The target is a bacterial relaxase.

Target sequence: MKTHTTNYKNTFIEVAEDSPVLQSEIPPLKRNRTLANIQYEMIAANPYKYSSDDVMFECFAIKNDISEVERSEARKEFFSKGQACFRSSALGKRYGFGIHHDAEGKVALYPVESTEYERFANDESVAHVKAMRTKRG

Starting minibinder: GSSSSRSIDELLEEIAEILENGWDDEELVRIFRALRELWGKTPEGRHLYFFADFAYEEEIDDVLEERERR

Predicted structure:
Amino acid sequence: MKTHTTNYKNTFIEVAEDSPVLQSEIPPLKRNRTLANIQYEMIAANPYKYSSDDVMFECFAIKNDISEVERSEARKEFFSKGQACFRSSALGKRYGFGIHHDAEGKVALYPVESTEYERFANDESVAHVKAMRTKRG
Amino acid sequence: GSSSSRSIDELLEEIAEILENGWDDEELVRIFRALRELWGKTPEGRHLYFFADFAYEEEIDDVLEERERR
Repeated sequence: MKTHTTNYKNTFIEVAEDSPVLQSEIPPLKRNRTLANIQYEMIAANPYKYSSDDVMFECFAIKNDISEVERSEARKEFFSKGQACFRSSALGKRYGFGIHHDAEGKVALYPVESTEYERFANDESVAHVKAMRTKRG
Repeated sequence: GSSSSRSIDELLEEIAEILENGWDDEELVRIFRALRELWGKTPEGRHLYFFADFAYEEEIDDVLEERERR
């Protein structure tokens, strides 16, 4: 059985190439809490505390009502299968946040309009990828 | 047309390929409806739904909102 990971290391995920967003937006609260809400709340309040694996599993656990006792086994099962990459996160695709992964794979958010975003975007010592496009065709 | 002998992993790869390479609003709605039917029936169905939802929750919401405005 293969164990998968979504983690990047020493990598900056830039906003999507086709994104028209010039200002970041906190994901809006809708009738139901969205996956973008969970990601934003977790990462913005806790810069460099969690990896993308941690964030993605938290999203899964909340949406599927995984109890604390069940989490260790549920996490093994979750990562026994392939997962969407963090380039697909709405934070970079829609809401205008760069996502920095440090050398340990821990994540922090940087609004596209911030000076910190510009610094990472121009830093040749980190790997650069773009968020997935929001739509094709 | 799909084959009834396909594995869940093969379906996951096919769905991901369609969503990454090109889809229209009707295809997106059909994919999510099909995945919603699978959710809660098997661990594989729950996994497939989460995969699509994580990547495209915002896009499917936009499509559904647009249809409601008509």

All structures and binding outcomes described here are computational predictions, and none has been measured.

The first variant mutates binder alanine 55, whose backbone hydrogen-bonds to target Lys93, to phenylalanine. Predicted binding is greatly reduced relative to the starting design, which remains the running best. No reliable complex is obtained, possibly because a bulky, rigid ring does not fit at this point on the third helix.

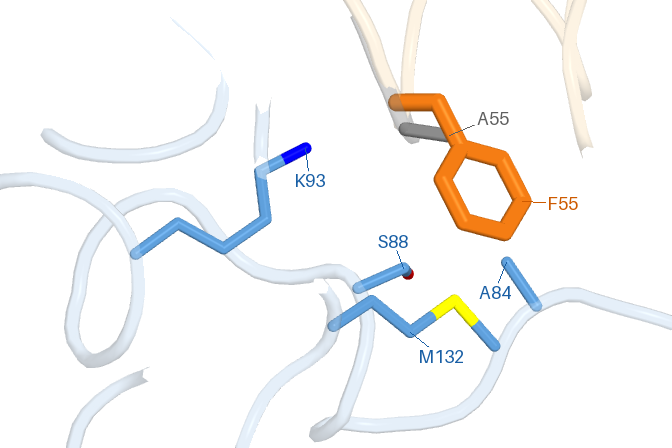
Alanine 55 to phenylalanine near target Ala84, Ser88, Lys93 and Met132, with the old side chain gray, the new one orange and target residues blue. The close-ups each come from a single predicted structure, whose polar contacts are dashed; the text goes by what most predictions agree on, which may be fewer bonds.

In the second helix, aspartate 25 forms a salt bridge with target Lys135 and is mutated to glutamate. The change is predicted to be neutral and is not kept. The longer side chain only grazes Lys135, suggesting that this particular bridge contributes little.

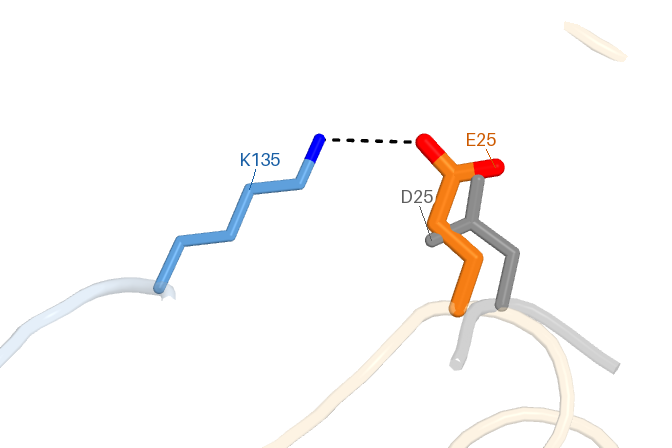
Aspartate 25 to glutamate, with target Lys135.

Mutating glutamate 59 to phenylalanine replaces the third-helix residue that pairs with target Lys93. This variant underperforms the running best in silico by a wide margin. Its placement on the target is uncertain, but an uncharged aromatic ring is plausibly a poor match for such a basic patch.

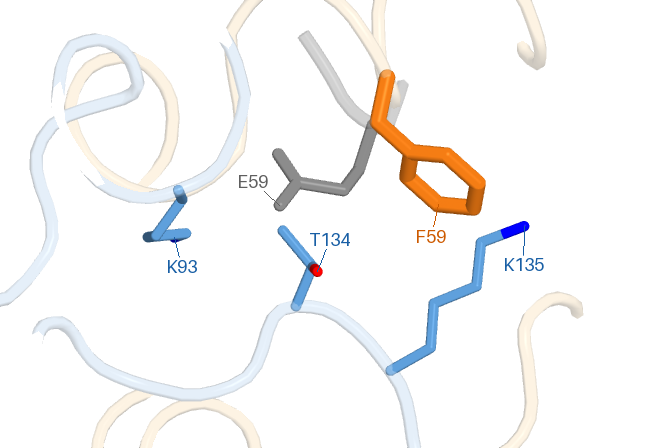
Glutamate 59 to phenylalanine, with target Lys93, Thr134 and Lys135.

Tryptophan 39, a second-helix residue hydrogen-bonded to target Asn64, is mutated to serine. Predicted binding is essentially unchanged, and the running best stands. Ser39 makes no lasting contact with the target, and binder Phe50 loses its contact with target Met56, yet the large indole appears dispensable.

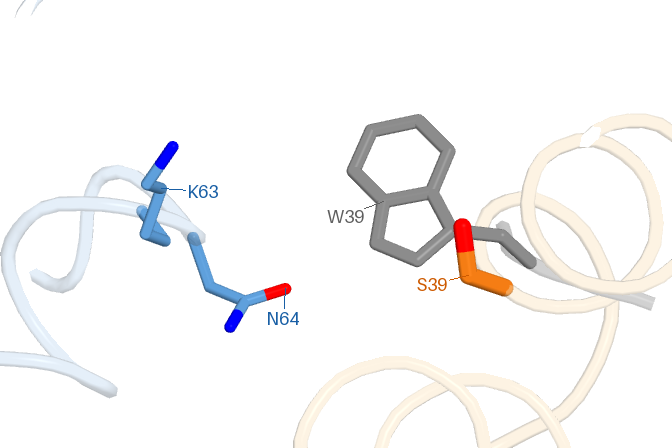
Tryptophan 39 to serine, with target Lys63 and Asn64.

The next variant combines phenylalanine 51 to serine with glutamate 57 to leucine, both in the third helix. Phe51 rests against target Gln83 and Ala84, while Glu57 contacts target Thr34 and Leu35 and hydrogen-bonds to the Leu35 backbone. The pair is predicted to be strongly deleterious and is discarded. No dependable binding mode emerges. Serine offers little nonpolar surface and a leucine side chain cannot hydrogen-bond, so either mutation could be responsible.

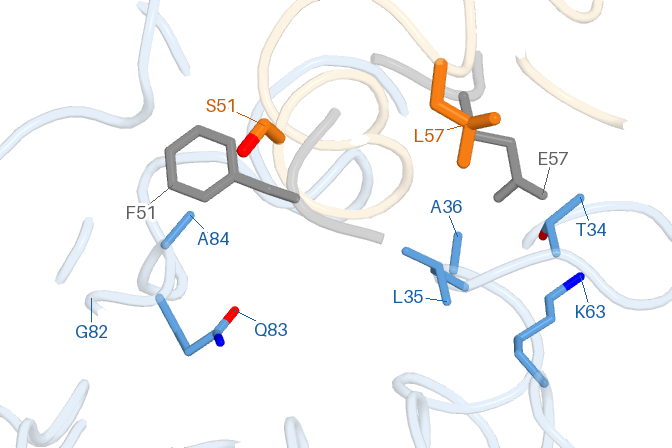
Glutamate 57 to leucine and phenylalanine 51 to serine, with target Thr34, Leu35, Gln83 and Ala84.

Phenylalanine 51 to serine is then combined with aspartate 53 to glutamate and glutamate 59 to serine. In the running best, these positions contact target Gln83 and Ala84, Leu35, and Lys93, respectively. Predicted binding is reduced, so none is retained. The binder shifts on the target: Glu53 keeps Leu35 and gains a salt bridge to target Lys63, but Ser51 disengages and Ser59 merely brushes target residues 32 to 34 and Lys63. The new bridge apparently fails to offset the lost packing and charge pairing.

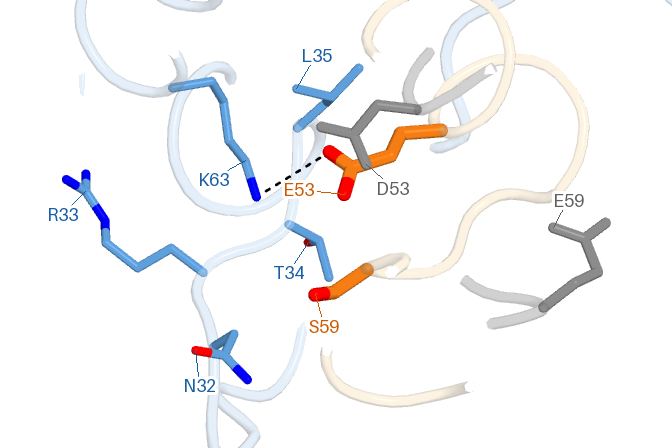
Glutamate 59 to serine and aspartate 53 to glutamate, with the old binder laid onto the new pose near target Arg33, Thr34, Leu35 and Lys63.

Another variant mutates glycine 22 to aspartate and phenylalanine 50 to leucine. Gly22, in a loop, lies at the edge of contact with target Arg136, whereas Phe50, on the third helix, sits among target Leu35, Met56, Cys59, Phe60 and Phe78. The variant underperforms in silico and is set aside. Neither new residue engages the target consistently, and binder Phe54 loses target Gln39 and Phe86. Leucine is probably too small for this hydrophobic pocket, although an effect of Asp22 cannot be excluded.

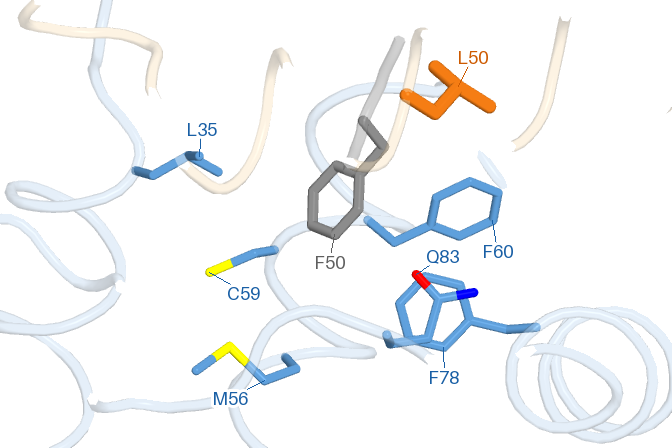
Phenylalanine 50 to leucine, with target Leu35, Met56, Cys59, Phe60 and Phe78.

Alanine 55, with its backbone hydrogen bond to target Lys93, is next mutated to methionine. The mutation is predicted to be neutral, leaving the running best in place. Met55 preserves the bond and also reaches target Ala84, Ser88 and Met132. A flexible chain seems to be accommodated where phenylalanine is not, though the added contacts bring no evident gain.

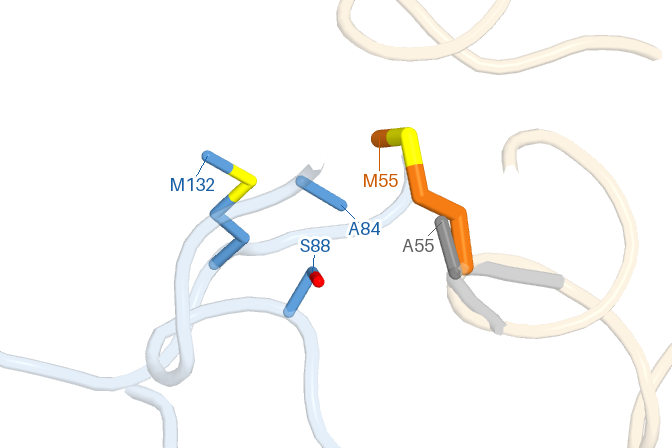
Alanine 55 to methionine, with target Ala84, Ser88 and Met132.

Phenylalanine 54, which lies one helical turn from Phe50 against target Leu35, Gln39, Met56, Phe86 and Ser89, is mutated to isoleucine. Predicted binding is reduced, and phenylalanine is retained. Ile54 contacts only Leu35 and Ala84, and the salt bridge from binder Glu59 to target Lys93 is lost. The shorter, branched side chain likely cannot reach as deeply as the ring, so hydrophobicity alone seems insufficient.

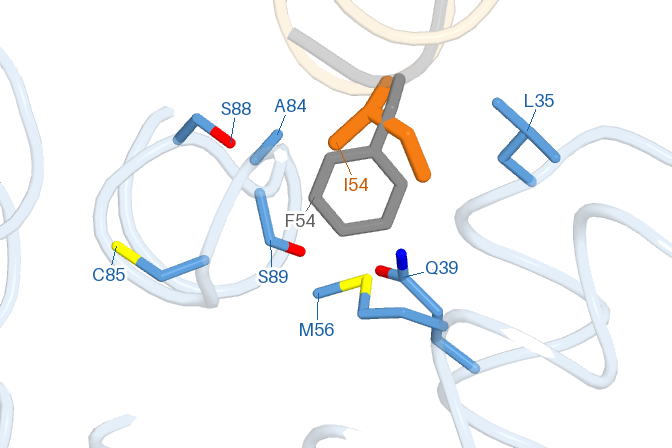
Phenylalanine 54 to isoleucine, with target Leu35, Gln39, Met56, Ala84 and Ser89.

Aspartate 53 to alanine and alanine 55 to proline together alter the residues that contact target Leu35 and Lys93, respectively. The combination is predicted to be highly deleterious and is dropped. The binder has no well-defined position on the target. Proline may distort the helix that carries Phe50 and Phe54, but its effect is not separated from that of Ala53.

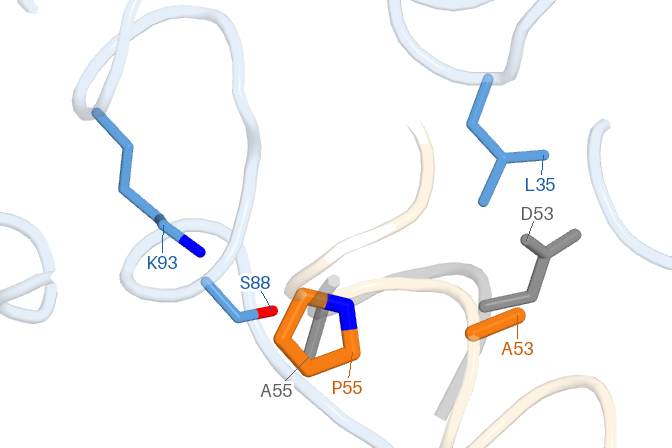
Alanine 55 to proline and aspartate 53 to alanine, with target Leu35, Ser88 and Lys93.

Tryptophan 23, in the loop between the first two helices, leans on target Lys135 and is mutated to alanine. Predicted binding is improved, and this variant becomes the running best. Ala23 makes only glancing contact with target Arg136, so direct contacts do not explain the gain. Removing the indole may let the loop settle more easily beside the target's C-terminal segment.

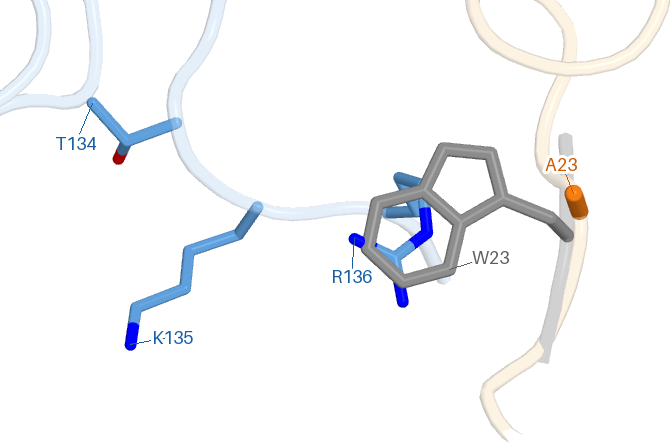
Tryptophan 23 to alanine, with target Thr134, Lys135 and Arg136.

On this background, isoleucine 8 and leucine 12 are each mutated to aspartate, and phenylalanine 54 to histidine. The two first-helix residues touch target Lys81 and Gly82, respectively, and Phe54 occupies the pocket around target Leu35, Met56 and Phe86. The variant falls far short of the running best in silico. No trustworthy complex is predicted. The aspartates could destabilize the binder's fold, and histidine may be too polar for the pocket, but the individual effects are unresolved.

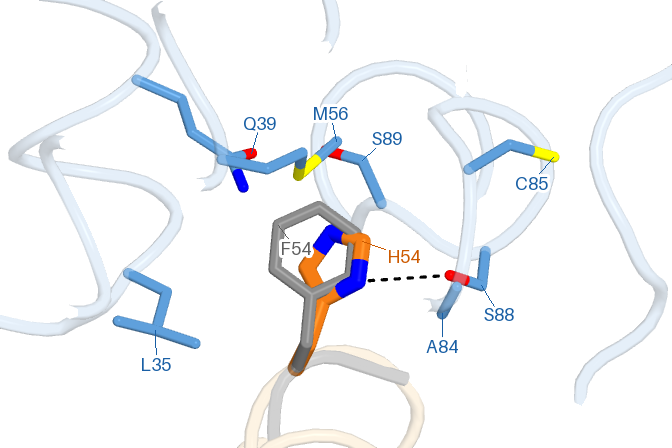
Phenylalanine 54 to histidine, with target Leu35, Gln39, Met56 and Ser89.

Histidine 47 to threonine is paired with phenylalanine 51 to leucine. His47, on the third helix, contacts target Phe78 and Lys81 and hydrogen-bonds to Gln83 and the Gly82 backbone, while Phe51 covers Gln83 and Ala84. The pair is predicted to be beneficial and is carried forward. Thr47 only skims target Phe60 and Gln83, and Leu51 keeps Ala84. Binder Ile8, Leu12 and Trp39 lose contacts, but binder Glu17 and Glu27 gain salt bridges to target Arg136, and Ala23 forms a backbone-to-backbone hydrogen bond with target Thr134. The smaller side chains may together let the binder seat closer to this segment.

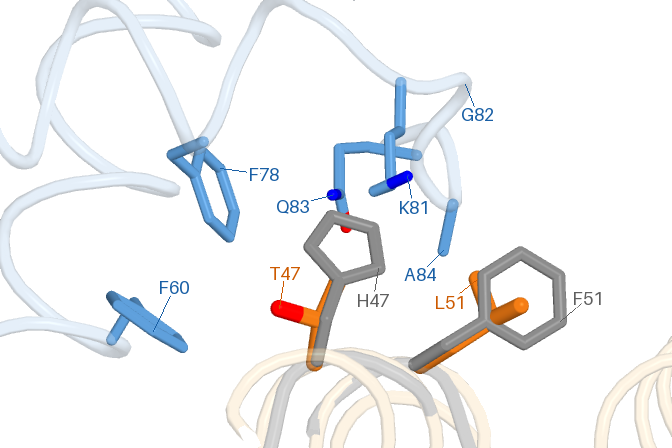
Histidine 47 to threonine and phenylalanine 51 to leucine, with target Phe78, Lys81, Gly82, Gln83 and Ala84.

Leucine 51, now against target Ala84, is mutated to tyrosine, together with tyrosine 56, which contacts target Thr134, to phenylalanine. Predicted binding is reduced, and the running best is unchanged. Tyr51 spreads across target Gly82, Gln83 and Ala84, but Phe56 retains only marginal contact with Lys93 and Thr134, and the bridge from binder Glu17 to target Arg136 disappears. Renewed bulk at position 51 or loss of the hydroxyl at 56 could be disturbing the fit.

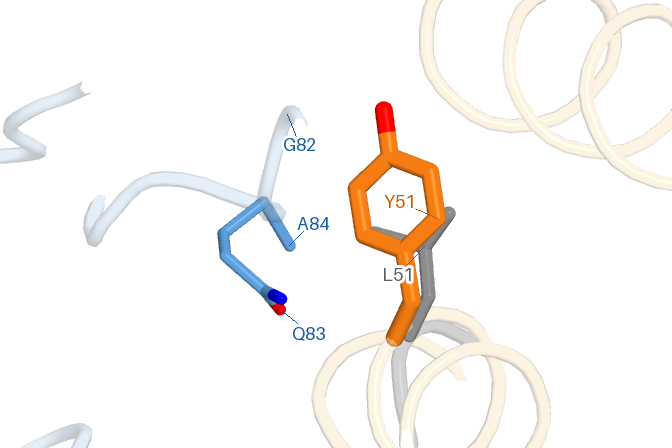
Leucine 51 to tyrosine, with target Gly82, Gln83 and Ala84.

A further variant mutates tryptophan 39 to lysine, threonine 47 to asparagine and glutamate 68 to arginine. Trp39 is by now only just in reach of target Asn64, Thr47 grazes target Phe60 and Gln83, and Glu68, near the binder's C-terminus, has no stable contact. The variant outperforms the running best in silico and replaces it. Asn47 contacts target Lys81 and restores a hydrogen bond to Gln83. Lys39 remains marginal, Arg68 lies near the like-charged target Arg31, and binder Phe50 loses target Leu35. The asparagine amide is the most plausible source of the gain, although no variant isolates it.

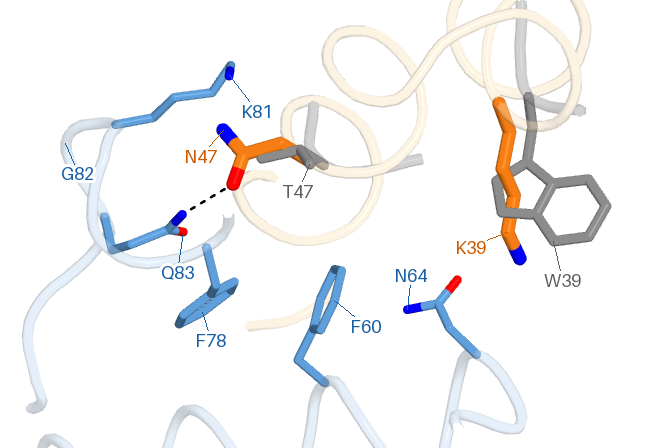
Threonine 47 to asparagine and tryptophan 39 to lysine, with target Phe60, Asn64, Lys81 and Gln83.

Alanine 23 to glutamine, arginine 46 to leucine and aspartate 62 to tryptophan are introduced together. Ala23 makes the backbone bond to target Thr134, Arg46 lies against target Phe60 and Asn64, and Asp62 pairs with target Arg94. Predicted binding is sharply reduced, and the mutations are rejected. Gln23 loses the backbone bond, Leu46 keeps only Phe60, and Trp62 gives up the salt bridge for faint contact with target Lys135. Binder Glu59 regains target Lys93, but the bridge from Glu17 to target Arg136 breaks. These combined polar losses probably underlie the decline.

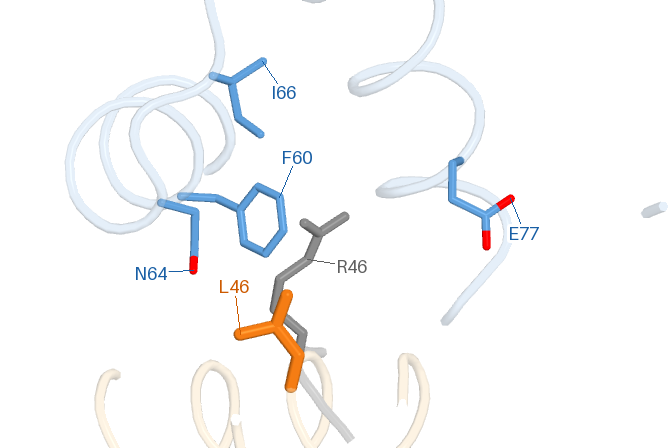
Arginine 46 to leucine, with target Phe60, Asn64, Ile66 and Glu77.

The best design overall carries Ala23, Lys39, Asn47, Leu51 and Arg68. Its interface is modelled with confidence, and its predicted binding is greatly improved over the start.

Final sequence: GSSSSRSIDELLEEIAEILENGADDEELVRIFRALRELKGKTPEGRNLYFLADFAYEEEIDDVLEERRRR

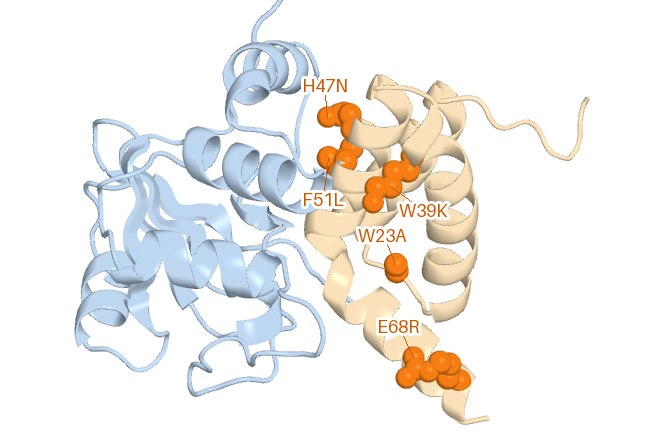
The final complex, with the target pale blue, the binder pale orange and side chains that differ from the start as orange spheres.

For this target, the predictions favor a helix presenting phenylalanines at binder positions 50 and 54 to the hydrophobic surface formed by target Leu35, Met56, Cys59, Phe60, Phe78 and Phe86. Beside them, they favor moderately sized residues: a polar amide at 47 for target Gln83 and a nonpolar leucine at 51 for target Gln83 and Ala84. Alanine suffices at 55, and position 39 appears permissive.

Around this core, the favored design meets the target's basic residues with acidic ones. Binder Glu57 pairs with target Lys63, Glu58 with Lys30 and Arg94, Glu59 and Asp62 with Arg94, and Glu17 and Glu27 with Arg136. A small residue at 23 suits the approach to the backbone of target Thr134.

The predictions argue against aliphatic replacement of Phe54 and against phenylalanine at 55 or 59. With less certainty, because the mutations occur in combination, they also disfavor shrinking Phe50, serine or tyrosine at 51, proline in the binding helix, charges at 8 and 12, and hydrophobic replacements for Arg46, Glu57 or Asp62.